# Fitting a minibinder to a nucleotidyl transferase domain

How does a protein grip a surface where small side chains and exposed backbone lie among charged groups? That is the problem at this site on a polymerase nucleotidyl transferase domain-containing protein from Micrococcales, approached here by a 70-residue minibinder. Every complex described is a computed model, and every binding outcome is a prediction rather than a measurement.

Target sequence: MDVSNPMSCVVPSAHGPVLAVLAGTTTPLTGRGISELSHPRVSQSRVARILRELTVAGLVERTSAGSASLFVLNREHLAAGAVEYLATLRQQLWARISEHAEAWSRPPVAVVIYGSAARGDGDTASDIDLLVVRPSAVDDDDPAWHNALTDLTSQVERWTGNPCEVLDRSEAELATMAAAGERLLMEIRRDGRAIVGSLATVPRPVAVA

Starting binder: MKISFLKNYRVEKEIRNGKPYLKVIDENGNEAELYDYLLDKSELKKFLKFLFGIDDEDSDKIIELYEKLD

Predicted structure:
Amino acid sequence: MDVSNPMSCVVPSAHGPVLAVLAGTTTPLTGRGISELSHPRVSQSRVARILRELTVAGLVERTSAGSASLFVLNREHLAAGAVEYLATLRQQLWARISEHAEAWSRPPVAVVIYGSAARGDGDTASDIDLLVVRPSAVDDDDPAWHNALTDLTSQVERWTGNPCEVLDRSEAELATMAAAGERLLMEIRRDGRAIVGSLATVPRPVAVA
Amino acid sequence: MKISFLKNYRVEKEIRNGKPYLKVIDENGNEAELYDYLLDKSELKKFLKFLFGIDDEDSDKIIELYEKLD
């Protein structure tokens, strides 16, 4: 699964990125706008061809605004619900990770998605990177904690086909990383998405020359 | 409270079919509706930049204001 374009596992053509842009807004868009907003980026000429096909199918509506054409997803089309569902796959992944971790006997202080999955710039080969913040009362060698992490990574791999990489750190260990100026903490604070707890749990690293 | 402001932008959270969406209106009345359950933070920022010319710093503030709205 490409977390940056999750519907590609069902819609492997450039129709997928075009439909994902149209699903994300009710604002009518030009073909140029759809091209610039699409991920992976779809050329204007290819967007134009796809929009003609989708308009013929009635799934996309075209209107005129002066000399420009504007396009919007026809949400009354019978297929629109499926397009919207496929566009929610990333959100469904986050919800499943959150629900799984919150059900642990010792729930984490935070779970933060970072790396390419959080930036939206990965591919099908990209890992799903998670910071899992361990409670202070749980030792780093606690068997139940380790089993929970293994189960989480195994489930994420089942749901996506992607390797799941966990950075397991206590708040004290994060503070040590921050004092050492570890650049990874700045990346996590800049790009990360907290699906359990808060990004405020991730300390700002000290500046190192 | 469903409305906040950043500079000349009005930032609203509305619910449609149980799903929230970000609405941004500029000083000229141009508006966009962005579904945060379909668009991640980086995609929301890309839409804000394309539709309104809003830079990364102001986009981060808009998203933060939106997330705090009930």

The binder's fourth strand runs along target G24 to T27, the following loop reaches target A87, T88 and R90, and its first helix faces target L37. Each round edits the reference, meaning the best binder so far, and is compared with it.

## The fourth strand and its loop

Does E31L leave the target bound more firmly than the starting binder does? No, about as firmly, by prediction. On the fourth strand, glutamate and leucine alike only graze target T27, so the new nonpolar side chain probably has little to bury itself against. The edit is not kept.

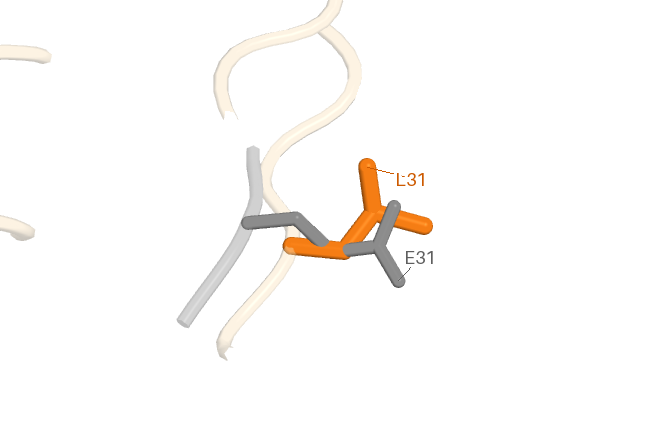
E31L, with the old side chain gray and the new one orange; target residues, blue in close-ups, are too distant to appear here. In every panel, a dashed line is a polar contact in that particular model; the text follows the consensus of the predictions, so the two can differ.

Does L38I do anything to binding at all? Yes, it strengthens predicted binding. The loop leucine rests against target A23, G24, A87 and T88. Isoleucine keeps all but T88, while binder Y35 loses touch with target T25. These losses do not explain the gain, though isoleucine's branch near the backbone may suit this surface. L38I joins the reference.

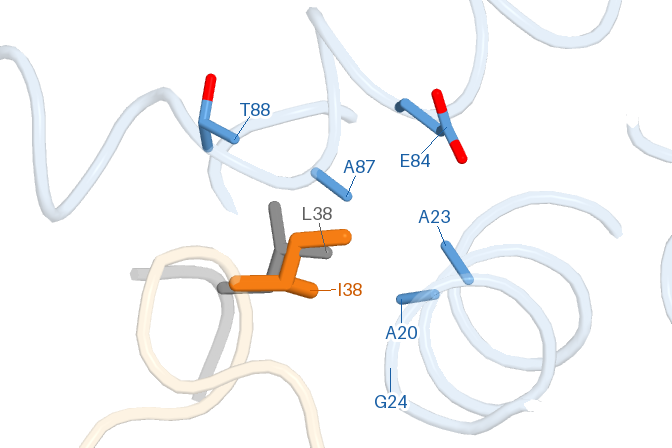
L38I beside target A20, A23, G24, E84, A87 and T88.

## The first helix and the strand edge

Frankly, is R16T together with L51N bad news for binding? Yes, predicted binding suffers badly. Binder R16, on the second strand, only brushes target T26, and binder L51, on the first helix, only brushes target L29. The edited binder cannot be placed reliably, and this round cannot separate the two edits. Neither is kept.

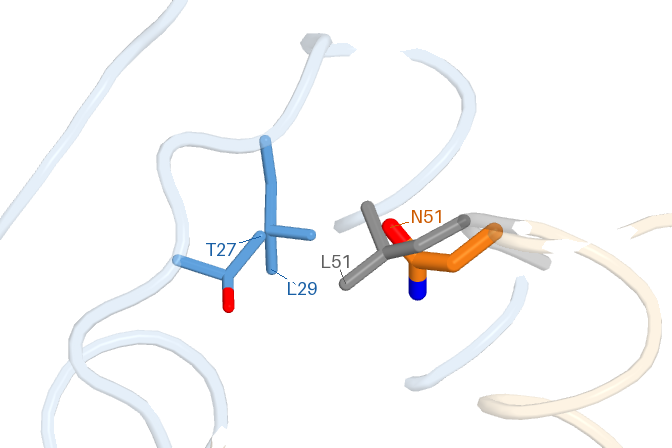
L51N with target T27 and L29.

I'm curious: does K46V give a firmer hold than the reference has? No, the computed hold is about the same. The helix lysine hydrogen-bonds to the backbone of target E36 and leans on target L37. Valine loses the bond and scarcely reaches L37, suggesting that these contacts add little. The reference stands.

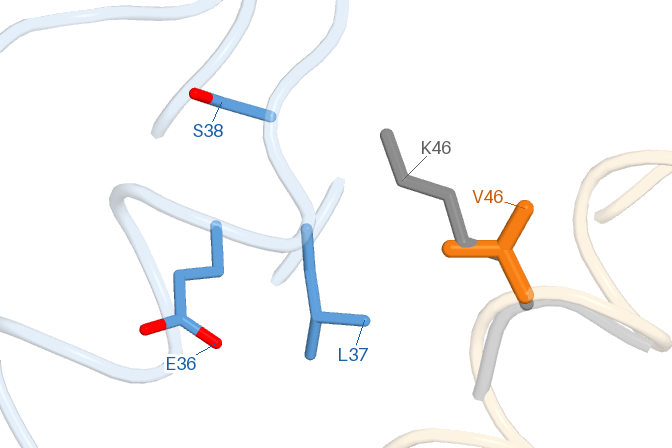
K46V near target E36, L37 and S38.

Does Y35E make any difference to binding? Yes, it weakens it in the model. The strand tyrosine shares a backbone hydrogen bond with target G24 and covers G24 and T26. Glutamate keeps the G24 contacts, loses T26 and forms a salt bridge with target R75, while the backbone of binder I38 gains a bond to target Q91. However, the new charge also sits near target E84. Repulsion and lost nonpolar surface plausibly outweigh the gains, and tyrosine stays.

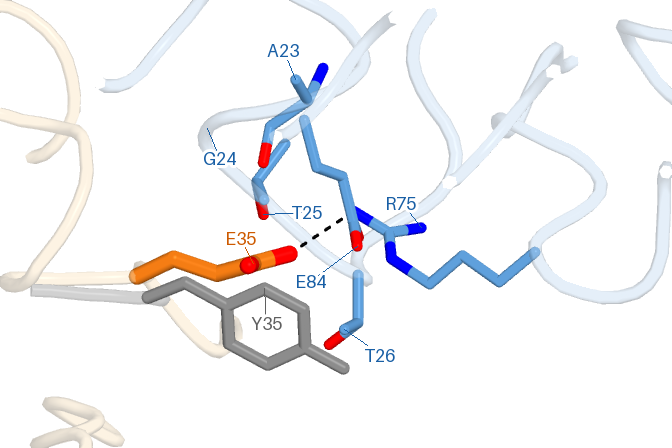
Y35E among target A23, G24, T25, T26, R75 and E84.

Is E33A bad news for binding? No, the prediction is neutral. The strand glutamate bonds to target T25 through its backbone, and to target T26 through both backbone and side chain. Alanine retains only the T25 bond. The T26 bonds seem to bring little net benefit, perhaps because water can replace them. The reference keeps glutamate.

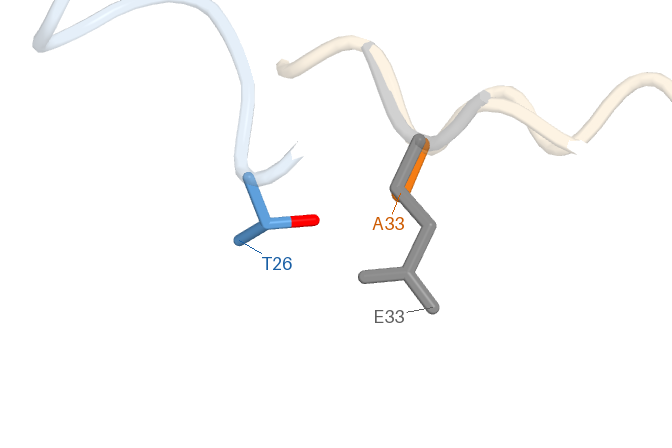
E33A next to target T26.

Would K46M with F47W leave the target more firmly bound? No, less firmly, the model says. In the binder's helix, methionine keeps lysine's contact with target L37 but loses its bond to the target E36 backbone. Tryptophan keeps phenylalanine's contacts with target V21, T25 and L37 and adds L29, while binder Y35 regains target T25. The larger ring may fit awkwardly, but neither edit is tested alone. Both are dropped.

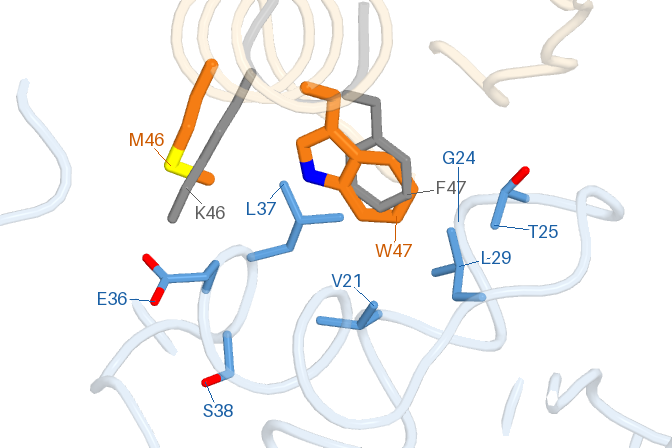
K46M and F47W with target V21, T25, L29, E36 and L37.

Does Y35N affect binding at all? Yes, it greatly weakens predicted binding. Tyrosine pairs with the backbone of target G24 and lies over G24 and T26, whereas the asparagine variant has no dependable modelled position. As with glutamate, a shorter polar side chain probably covers this patch poorly. The reference is unchanged.

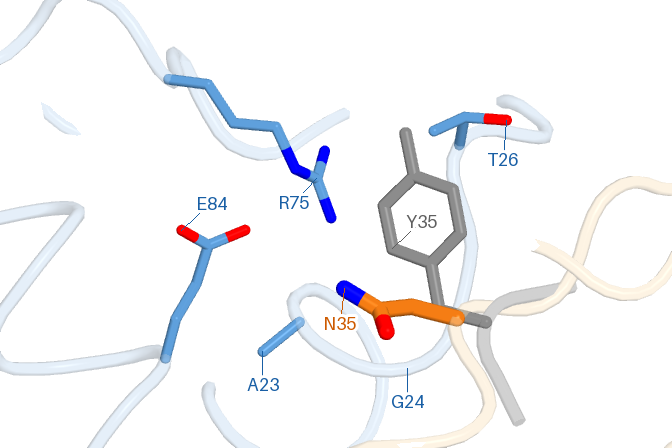
Y35N beside target A23, G24, T26, R75 and E84.

Honestly, is L51N on its own bad news? Yes, computed binding falls sharply. Leucine's faint contact with target L29 gives way to a complex too uncertain to interpret, so this edit could account for the earlier loss without R16T. So slight a contact does not explain the damage; leucine may instead brace the helix against the binder's core. Leucine stays.

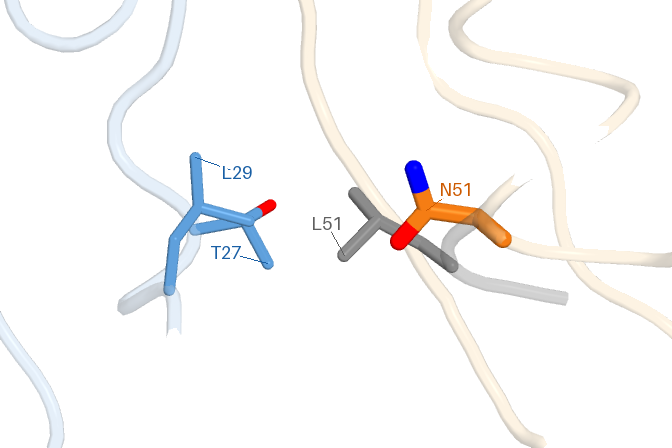
L51N near target T27 and L29.

## Around target G24

I wonder, does L39E hold the target more firmly? No, far less firmly, by prediction. The loop leucine lies against target G24, and with glutamate no trustworthy arrangement emerges. Glycine lets a partner approach closely, so a carboxylate here may have to shed water without compensation. The edit is discarded.

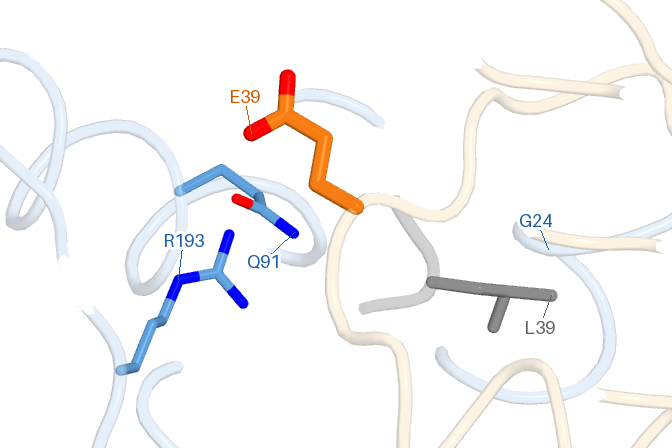
L39E laid onto the reference pose, with target G24, Q91 and R193.

Does L34E change binding? Yes, it weakens it severely in the model. This strand leucine only skims target G24 and T25, yet the glutamate variant finds no convincing placement. The contacts say little about why; a charge may disturb the binder's own nonpolar interior. The reference keeps leucine.

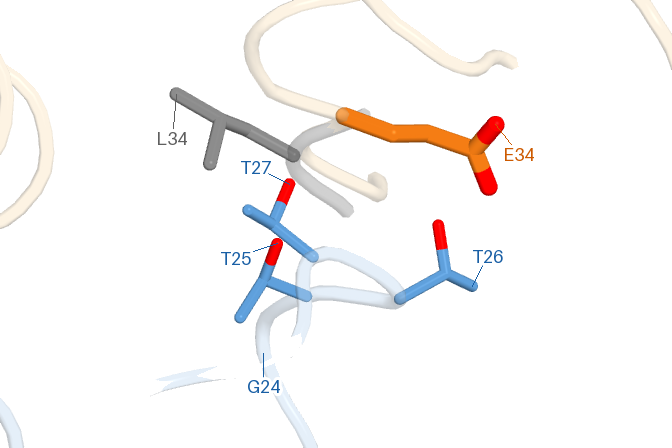
L34E laid onto the reference pose, with target G24, T25, T26 and T27.

Plainly put, is Y35L bad news for binding? No, good news: predicted binding rises. Leucine preserves the strand's backbone bond and close fit with target G24, and trades target T26 for T25. The backbone of binder L39 gains a bond to target Q91, while binder Y37 leaves target T88. Given the glutamate and asparagine results, this position appears to prefer nonpolar bulk without needing a ring. Y35L joins L38I in the reference.

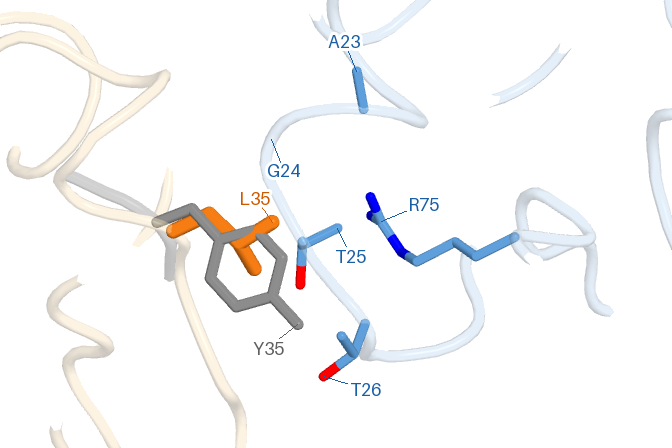
Y35L among target A23, G24, T25, T26 and R75.

Is the target held more firmly with I38N? No, the expected hold is far weaker. The loop isoleucine now spans target A23, G24, E84 and A87. Asparagine touches target A23 and T88 and bonds to the A23 backbone, but gives up the rest, and binder L39 loses its bond to target Q91. The new hydrogen bond apparently cannot replace a broad nonpolar fit. Isoleucine stays.

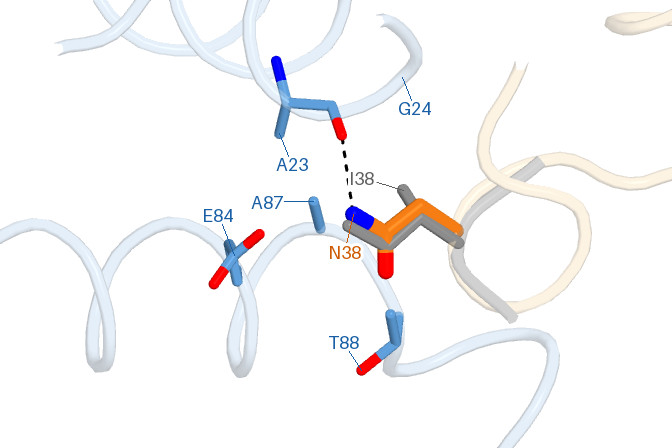
I38N beside target A23, G24, E84, A87 and T88.

## The helix facing target L37

Does F47H do anything to binding? Yes, it weakens computed binding. Phenylalanine nestles against target V21, T25 and L37, while the smaller, more polar histidine misses V21. Binder Y37 regains target T88, but binder L39 loses its bond to target Q91, and binder K46 loses the bond it now makes to the target L37 backbone. Phenylalanine probably matches this patch better in size and polarity, and it stays.

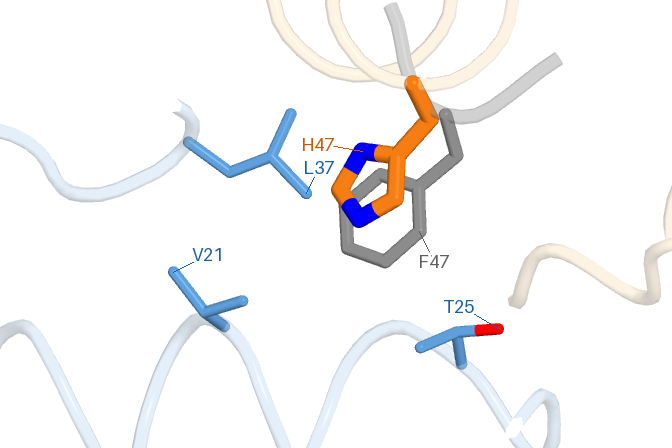
F47H with target V21, T25 and L37.

Is L6Y together with K46Q bad news for binding? No, good news: modelled binding improves. Binder position 6, on the first strand, makes no lasting target contact as either residue. In the helix, glutamine gives up lysine's hydrogen bond and close contact with target L37, merely grazing it. The contacts do not explain the gain, and neither edit can be credited alone. Both enter the reference.

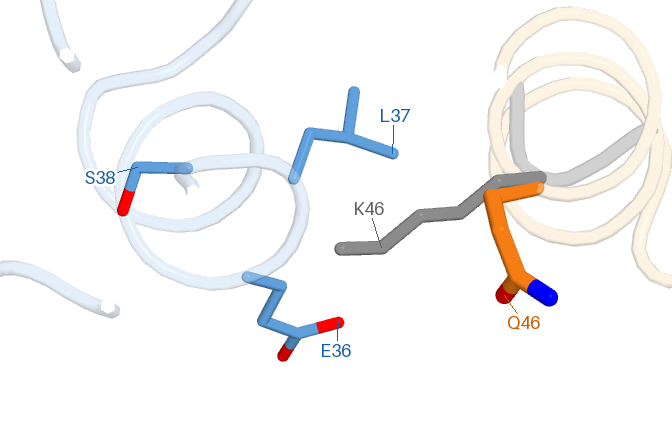
K46Q near target E36, L37 and S38.

## The whole interface

The best design carries L6Y, Y35L, L38I and K46Q. It is predicted to bind far better than the starting binder, and its interface is modelled with confidence.

Final binder: MKISFYKNYRVEKEIRNGKPYLKVIDENGNEAELLDYILDKSELKQFLKFLFGIDDEDSDKIIELYEKLD

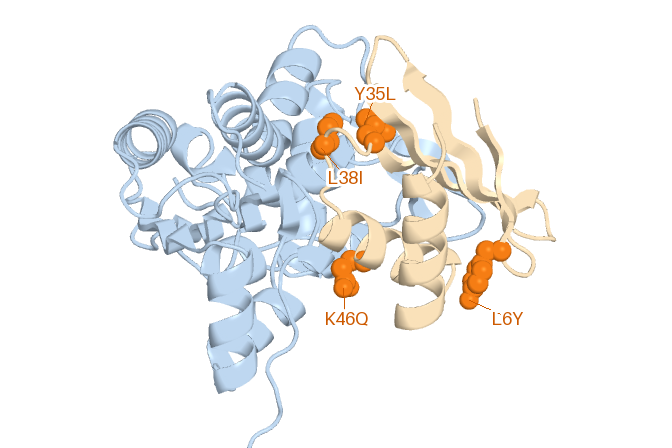
The final complex, with the target pale blue, the binder pale orange and side chains that differ from the start as orange spheres.

So what does this target want from a binder? The predictions favor nonpolar side chains gathered around target G24: leucine at binder position 35, isoleucine at 38 and leucine at 39, with backbone hydrogen bonds aligning the fourth strand. They also favor phenylalanine at binder position 47, against target V21, T25 and L37. Binder F50 lies along target R32, G33, E36 and L37, binder D40 forms salt bridges with target R90 and R193, and binder E43 pairs with target R90, though no edit tests these residues.

Binder positions 31, 33 and 46 tolerate the single edits tried there. The predictions advise against small polar or charged replacements at binder positions 35, 38, 39 and 47, even when these offer a new hydrogen bond or salt bridge. They equally favor keeping binder L34 and L51, which hardly meet the target but may hold the binder in shape.